# A nanobody against the strands of archaeal YciH

An arginine, long and positively charged, sat where a strand of the target gave way to a basic loop. It marked one end of the site that a 126-residue nanobody (VHH) occupied on the archaeal stress response translation initiation inhibitor YciH. All structures and binding effects described here were inferred by computation, and none was measured.

Target sequence: MEEPFDSDLIDFEQQLELASKEIKITEGTRRKWHVVTLVEGIDGKDLDPKEVTKKLKSKCAAGGSYKDGVIMIQGSHSRKIKRILTNEYGIPAENITLS

Starting nanobody: QVQLVESGGGLVQAGGSLRLSCAVSGRFSSIKFMGWFRQAPGKEREFVAGILLAGDVEYVADSAKGRFTISRDNAKNSVYLQMDSLKPEDTALYYCAAAIRGNIAGYRRSSAYDYWGQGTQVTVSS

A model of the two together, with the target as the first chain:
């Protein structure tokens, strides 16, 4: 099984980086009443935070932005965003904390 | 460096309101999160409310939801805590704090904050 110096090794290293990624999802409020979902931990080393933001906005049908290491999506989307990050980006569910 | 000065505390009847202010001097641009904490005699310091400066995202502790509102004024480098429907249980020394680093989940803990004000006393009589 057993010449790991090719694509298998690269895939394994990529999987290890995703497995080590820690993502925090929280919900807060803007202007008193408007719920927003915040995503921290997508730092640009292995995922482009602007492209992830675009995907999340599209999938959640919501406005949003990326600033200072934080993705903000309008509305309450914590569980949906966790599913998207797990299913479409390969981030282990145990590395994504909802708080 | 950053310096924080709280004001607006005082004595108020139950059901009343107070507005606390936190004036920030120094390197305001380095701050990621501003928090309000309180400490009653014999109790541990607890998170009350905070605001993430990127996007002005507000967080309020369960004990204060619906009664307290956090806001800020960029022009004055100030953060405010509007406290309505005050109860005797809200009596405490209220602190403003600033975090330069960390993450949103960590900001509920006092250990995440790099700078602290002197505190302003809030006393709610029954």
């Amino acid at each position: 099984m057993e010449e790991p110096f090719d694509s298998d090794l690269i895939d394994f290293e990529q999987q290890l980086e995703l497995a080590s990624k820690e993502i925090k999802i929280t919900e807060g409020t803007r202007r008193k009443w408007h719920v927003v979902t915040l995503v921290e931990g997508i730092d640009g080393k292995d995922l482009d935070p602007k492209e992830v933001t675009k995907k999340l906005k599209s999938k959640c049908a919501a406005g949003g932005s990326y600033k200072d290491g934080v993705i903000m999506i309008q509305g309450s989307h914590s569980r949906k965003i966790k599913r998207i990050l797990t299913n479409e980006y390969g981030i282990p569910a145990e590395n994504i904390t909802l708080s | 460096q950053v310096q924080l000065v709280e004001s607006g505390g005082g004595l108020v009847q139950a059901g009343g309101s107070l507005r606390l202010s936190c004036a920030v001097s120094g390197r305001f641009s380095s701050i990621k999160f501003m928090g309000w904490f309180r400490q009653a005699p014999g109790k541990e310091r607890e998170f009350v409310a905070g605001i993430l400066l990127a996007g002005d995202v507000e967080y309020v502790a369960d004990s204060a939801k619906g009664r307290f509102t956090i806001s800020r004024d960029n022009a004055k480098n100030s953060v405010y805590l509007q406290m309505d429907s005050l109860k005797p249980e809200d009596t405490a020394l209220y602190y403003c704090a600033a975090a330069i680093r960390g993450n949103i989940a960590g900001y509920r803990r006092s250990s995440a904050y790099d700078y602290w004000g002197q505190g302003t006393q809030v006393t709610v009589s029954s």

Residues are numbered sequentially along each chain, without an antibody scheme, and all mutations were in the binder.

In the starting model, that arginine, target R30, formed a hydrogen bond with the backbone of G55 in the binder's CDR2. Binder V57 lay against target G28, R30, V36 and L38, while binder E58 and Y59 followed the same strand. From CDR3, I104 reached target T26, L38 and E40, and framework T69 rested on target K32. This design was the current lead at the outset.

## CDR2 and CDR3 across the target strands

Round 1 combined D56->W with I104->M and scored far below the current lead. Binder D56 had only grazed target T29 and R30, whereas I104 had nestled among target T26, L38 and E40 and bonded to E40 through its backbone. The variant could not be placed reliably. A bulky indole or the loss of isoleucine's branched shape may have been responsible.

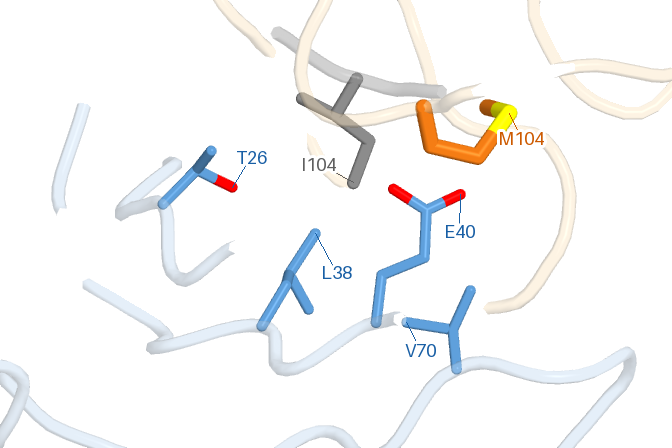
Binder I104->M near target T26, L38, E40 and V70, with the old side chain gray, the new one orange and target residues blue. These views use one predicted model apiece and draw its polar contacts as dashes; the description keeps to bonds found in a majority of the models.

In round 2, E58->K and N103->R were predicted to destabilize the complex greatly. Binder E58 had paired backbones with target T29 and hydrogen-bonded to the backbone of K32, while binder N103 had brushed target K24 and E40. No dependable pose emerged. A lysine near the target's basic R30, R31 and K32 might have been repelled, although the charge reversal was not tested alone.

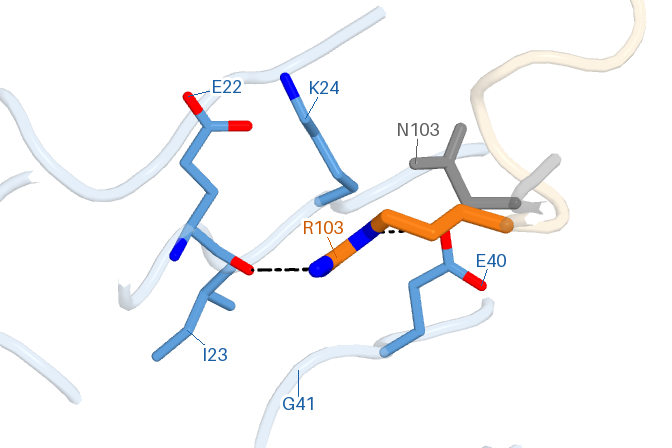
Binder N103->R near target E22, K24 and E40.

L52->I and Y59->R, in round 3, came out far behind in the prediction. Binder L52 had made marginal contact with target L38, but Y59 had hydrogen-bonded to target T26 and covered E27 and G28. The variant's placement was uncertain. Glycine leaves a strand's backbone exposed, which plausibly suited a flat ring better than a flexible, charged chain.

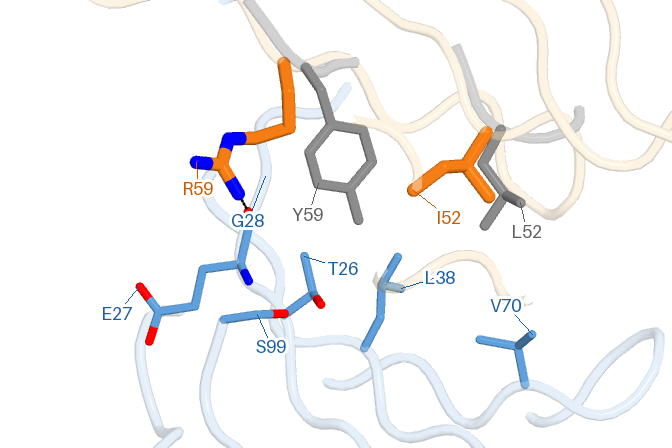
Binder Y59->R and L52->I with target T26, E27, G28 and L38.

Round 4 paired N103->R with G106->E and scored above the current lead. Where asparagine had hardly reached the target, binder R103 lay along target E40 and hydrogen-bonded to the backbone of E22. Binder E106 skimmed target K24, where glycine had made no lasting contact. The unchanged binder A105 also gained packing against target K24 and a backbone hydrogen bond to E40.

A long cation probably suited this acidic patch, though neither mutation was isolated. The result also cast suspicion on E58->K in round 2. Both new mutations were carried forward.

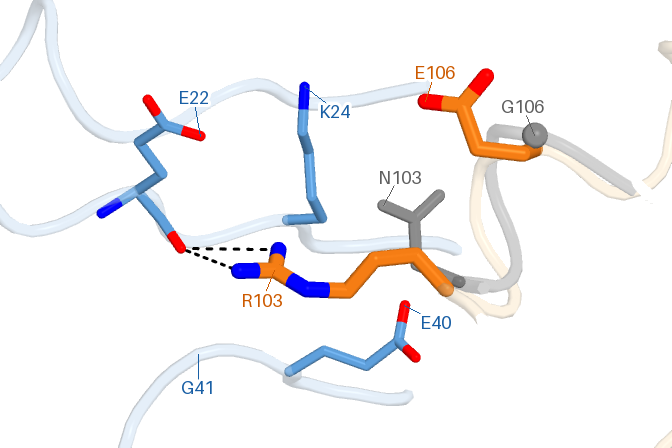
Binder N103->R and G106->E with target E22, K24, E40 and G41.

## The rim of the site and the surface around target G28

With D56->V and G102->N, round 5 came out far behind in the prediction. Binder V56 stayed as peripheral to target T29 and R30 as aspartate had been. Binder G102 had grazed target E40, and N102 instead hydrogen-bonded to the backbone of target D68. Binder L52 and V57 gained some packing, but R103 lost its hold on target E22 and E40, and binder I104 left target V70. Replacing the flexible glycine may have reshaped CDR3 at its neighbors' expense.

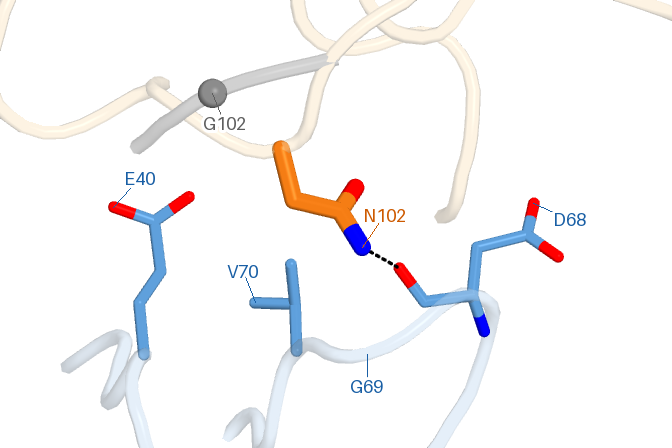
Binder G102->N near target E40, D68 and V70, with the old binder laid onto the new pose.

Round 6 introduced G55->D and V57->F, which were predicted to destabilize the complex severely. In the current lead, the backbone of binder G55 bonded to target R30, and binder V57 fitted among target G28, R30, V36 and M72. The variant had no trustworthy pose. Phenylalanine may have overfilled valine's space, or aspartate may have brought charge too near a nonpolar surface.

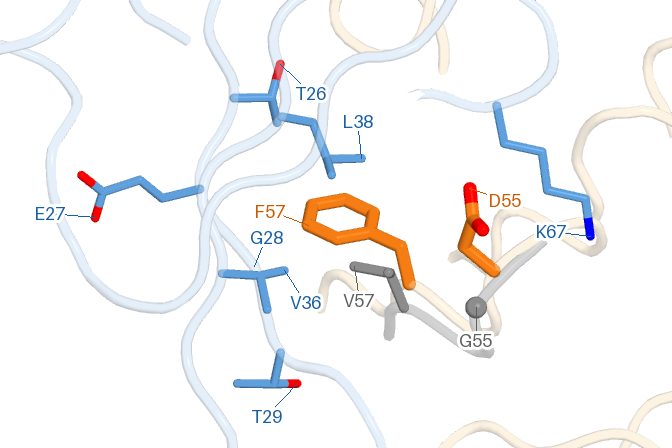
Binder V57->F and G55->D with target G28, T29, V36, L38 and K67.

The round 7 pair, E58->M and I104->A, scored far below the current lead. Binder M58 preserved the backbone pairing with target T29 and added contact with R30. Binder A104 kept the backbone bond to target E40 but gave up isoleucine's packing against L38, E40 and V70. Since these backbone bonds survived, the lost side-chain burial seemed the likelier cause.

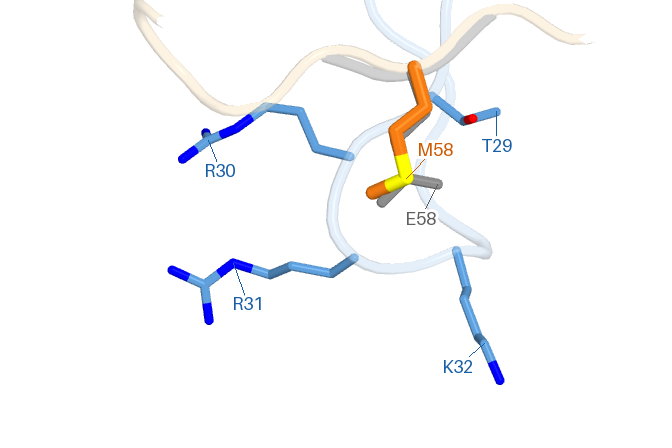
Binder E58->M beside target T29, R30, R31 and K32.

D56->Y and Y59->H put round 8 far behind in the prediction. Binder D56 had been at the fringe of target T29 and R30, while binder Y59 had stretched over target T26, E27 and G28, bonding to T26. Histidine offers a shorter reach than tyrosine, but with no reliable placement, the contacts could not show which mutation mattered.

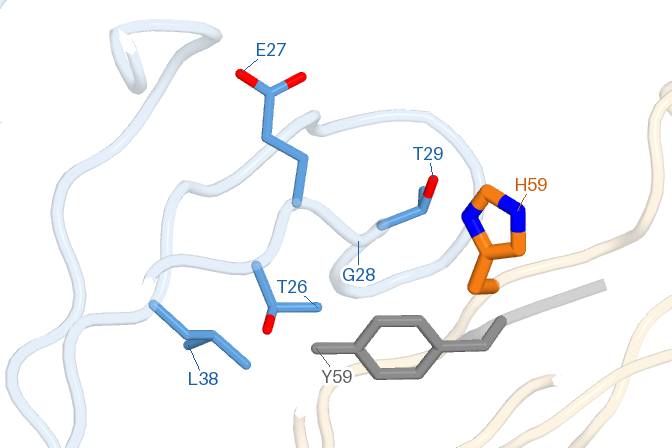
Binder Y59->H with target T26, E27, G28 and L38.

## Around target E40, L38 and T26

In round 9, R103->I with I104->A scored below the current lead. Binder I103 lacked arginine's hydrogen bond to the target E22 backbone and scarcely met E40. Binder A104 still touched and bonded to target E40, but no longer reached L38 or V70. Shortening these side chains apparently cost CDR3 both polar and hydrophobic contact.

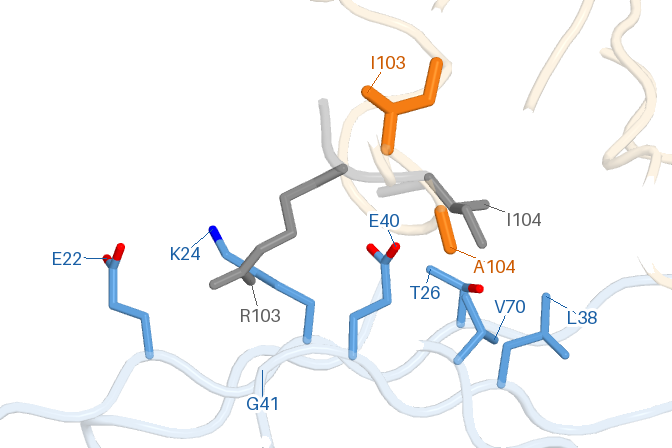
Binder I104->A and R103->I with target E22, L38, E40 and V70.

Round 10 tried L52->D and Y59->H, a pair predicted to destabilize the complex. Binder D52 lost leucine's faint contact with target L38. Binder H59 bonded to the backbone of target E27, giving up tyrosine's bond to T26 and its packing along the strand. Binder E58 gained hydrogen bonding to target T29, yet the new polar contacts seemed not to repay the lost surface coverage.

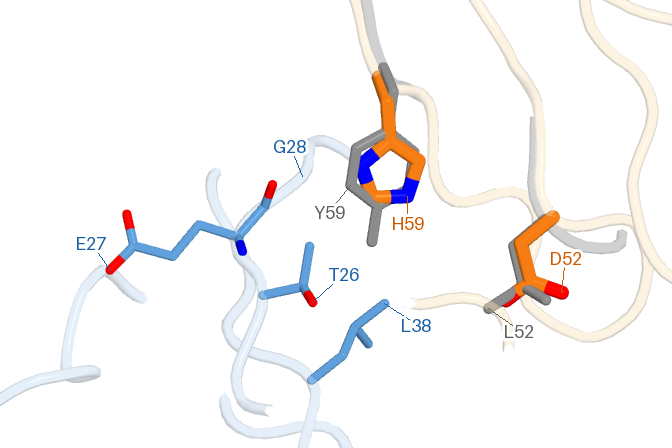
Binder Y59->H and L52->D with target T26, E27, G28 and L38.

E58->Y and I104->Y came out far behind in the prediction for round 11. Binder E58 had paired with the target T29 backbone, and binder I104 had sat against target L38, E40 and V70. No convincing arrangement was found for the variant. The rings may have been hard to accommodate, but there were no dependable contacts to check that against.

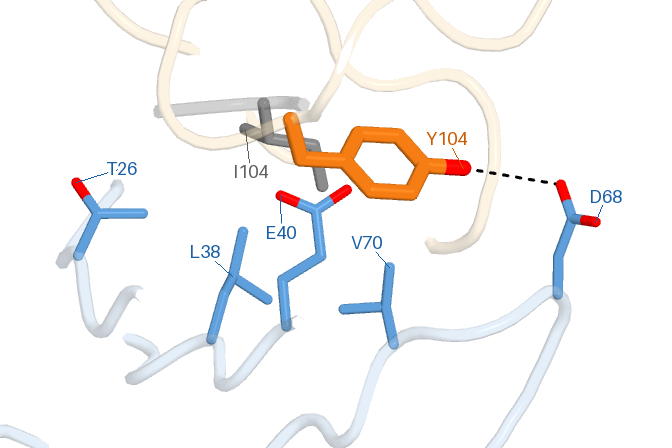
Binder I104->Y near target T26, L38, E40 and V70.

## CDR2 along the target strand from T26 to R30

Round 12, V57->K with E58->L, was predicted to destabilize the complex strongly. Binder V57 had occupied the largely nonpolar surface of target G28, R30, V36 and M72, next to the backbone bond between binder E58 and target T29. The variant's position was unresolved. Burying a lysine beside target R30 would be expected to carry both a desolvation cost and charge repulsion.

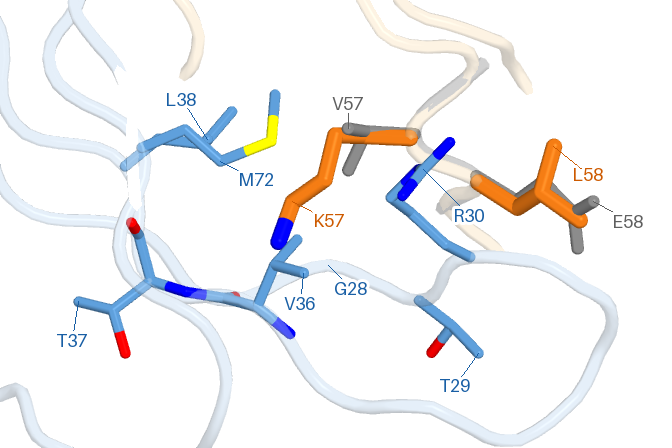
Binder V57->K and E58->L near target G28, T29, R30, V36 and M72, with the variant laid onto the earlier design's pose.

In round 13, D56->S and Y59->R scored far below the current lead. Binder D56 had offered little contact, whereas Y59 had covered target T26 through G28 and bonded to T26. As in round 3, a variant with arginine at binder position 59 could not be placed with confidence. The recurrence with a different partner pointed toward Y59->R without isolating it.

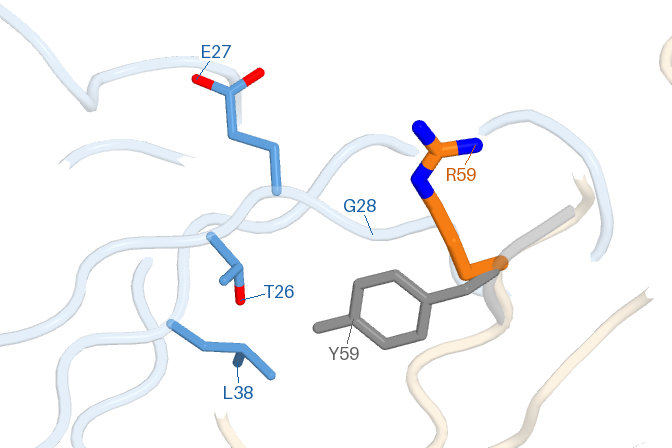
Binder Y59->R near target T26, E27, G28 and L38, with the variant laid onto the earlier design's pose.

V57->I and I104->K left round 14 far behind in the prediction. Binder I57 retained valine's contacts and added target L38. Binder K104, however, lost isoleucine's packing and its backbone bond to target E40, and neighboring R103 let go of target E22 and E40. New packing by binder Y59 on target L38 and binder E106 on target K24 did not compensate. The pattern suggested that a charge suited the hydrophobic L38 and V70 surface of the target poorly.

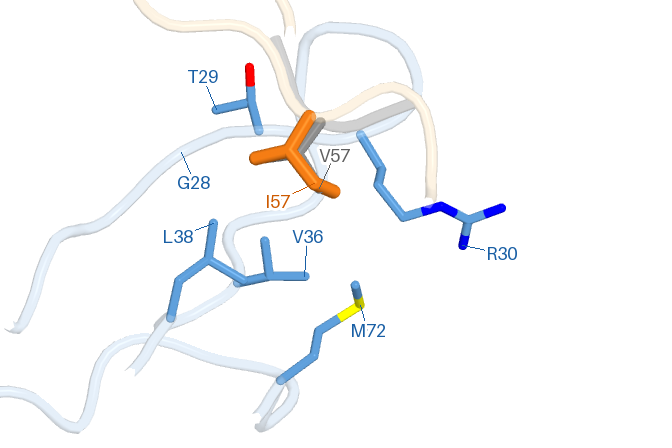
Binder V57->I among target G28, R30, V36, L38 and M72.

## The target strands near M72 and the loop beyond R30

Round 15 brought G55->F and A105->L, which were predicted to stabilize the complex greatly. Binder F55 kept glycine's backbone bond to target R30 and spread its ring over target S65, Y66, K67, V70 and M72. Binder L105 exchanged alanine's contacts with target K24 and E40 for packing against T26 and S99. Binder A54 also met target K67, and binder E58 bonded to the target R31 backbone, while binder Y59 and I104 slipped off target E27 and V70, respectively.

Burying more nonpolar surface probably explained the gain, though each mutation's share was unknown. Both joined R103 and E106 in the current lead.

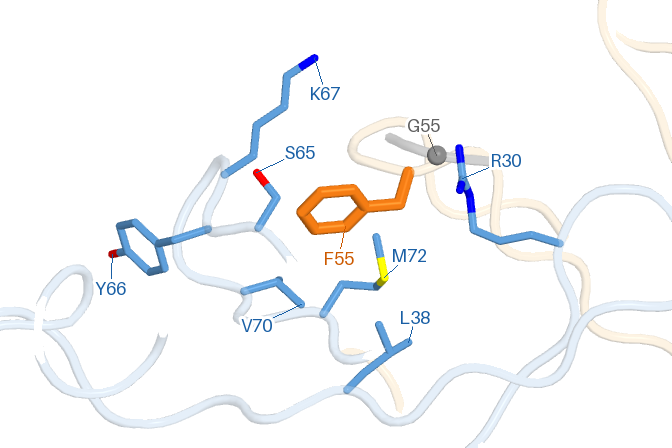
Binder G55->F with target R30, S65, Y66, K67, V70 and M72.

V57->Q and E58->A, in round 16, scored far below the current lead. Binder V57 had rested on target G28, R30, V36 and L38, and binder E58 had bonded to the backbones of target T29, R31 and K32. The variant lacked a credible pose. Glutamine may have been too polar for valine's site, and alanine had no side-chain acceptor to offer the loop.

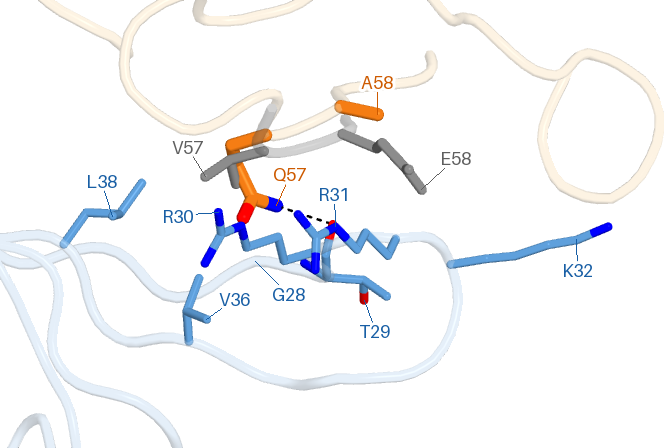
Binder V57->Q and E58->A with target G28 through K32, V36 and L38.

Round 17 made F55->I and E58->I and came out far behind in the prediction. The backbone bonds to target R30 and T29 persisted, but of phenylalanine's broad footprint, binder I55 kept only target M72. Binder I58 lost the bonds to target R31 and K32. Binder Y59 regained target T26 and E27, and binder R103 formed a salt bridge with target E40, while binder I104 and L105 lost packing. Hydrophobicity alone seemed no substitute for a wide ring and a carboxylate.

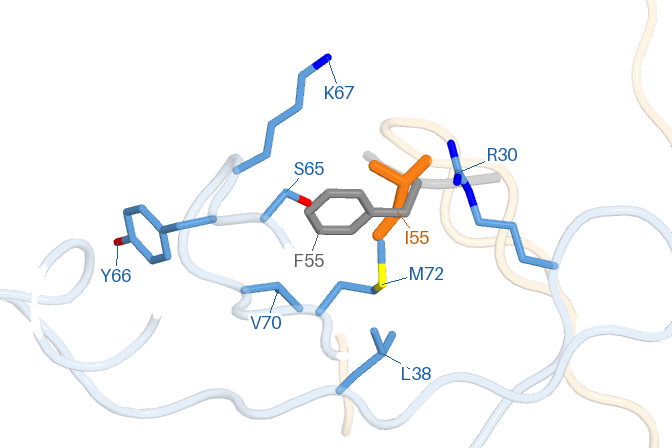
Binder F55->I with target R30, S65, Y66, K67, V70 and M72.

In round 18, E58->S and R103->H were predicted to destabilize the complex. Binder S58 kept the backbone pairing and bonded its hydroxyl to the target T29 backbone, falling short of R31 and K32. Binder H103 still leaned on target E40 but lacked arginine's bonds to the E22 and E40 backbones, and binder L105 lost target S99. Side-chain reach appeared to matter at the mutated positions.

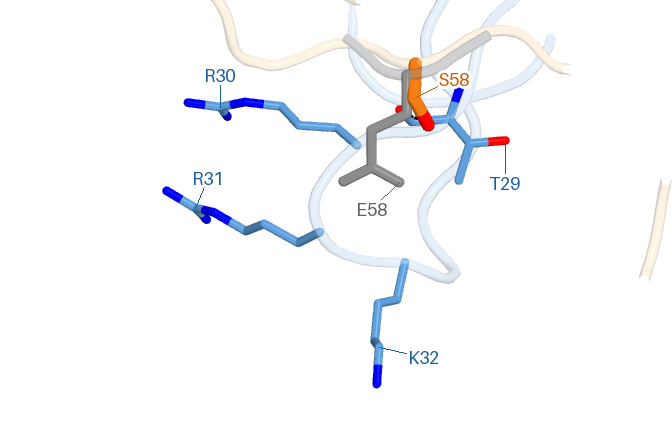
Binder E58->S beside target T29, R30, R31 and K32.

## The patch at target L38 and V70

Round 19 combined L52->V with I104->W and scored below the current lead. Binder V52, like leucine, only brushed target L38. Binder W104 kept its packing and backbone bond with target E40 but traded L38 for V70. In CDR2, A54 lost target K67, and binder E58 lost its bonds to target R31 and K32. The larger ring may have shifted the nanobody enough to loosen those contacts.

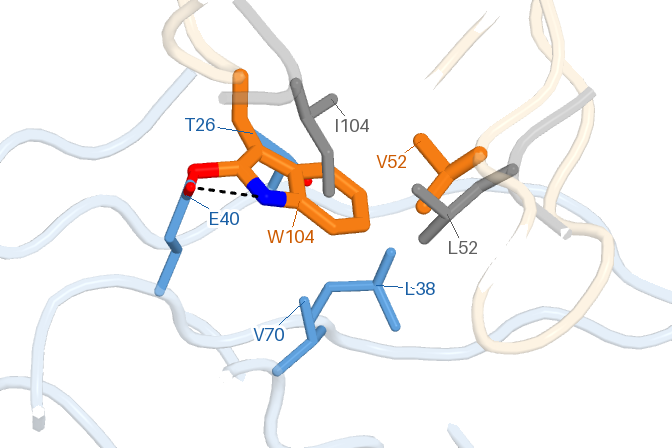
Binder I104->W and L52->V with target T26, L38, E40 and V70.

## The whole interface

The best design overall was that of round 15, carrying G55->F, N103->R, A105->L and G106->E. It scored far above the starting nanobody, and its interface was predicted with confidence.

Final nanobody: QVQLVESGGGLVQAGGSLRLSCAVSGRFSSIKFMGWFRQAPGKEREFVAGILLAFDVEYVADSAKGRFTISRDNAKNSVYLQMDSLKPEDTALYYCAAAIRGRILEYRRSSAYDYWGQGTQVTVSS

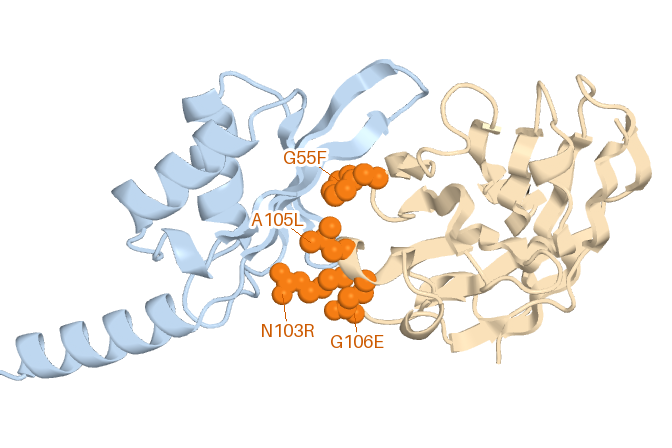
The whole final complex, with the target pale blue, the binder pale orange and side chains that differ from the start as orange spheres.

In CDR2, the predictions favored backbone bonds to target T29 and R30, surrounded by well-fitted side chains. That meant an aromatic ring at binder position 55 for the target surface around K67, V70 and M72, a compact hydrophobe at 57 for target V36 and L38, a glutamate at 58 to reach the backbone of the basic loop, and a tyrosine at 59 over target G28.

In CDR3, they favored a long hydrogen-bond donor, arginine, at 103 for target E22 and E40, isoleucine at 104 against target L38 and E40, and leucine at 105 against target T26 and S99. Binder E106 was retained with no clear contact role.

Because mutations always came in pairs, these preferences remained inferences. The predictions disfavored variants with polar or aromatic residues at binder position 57, replacements for E58 or Y59, shorter side chains at 103, and tiny, charged or bulky ones at 104. They also gave little reward for a new hydrogen bond when established packing was lost along with it.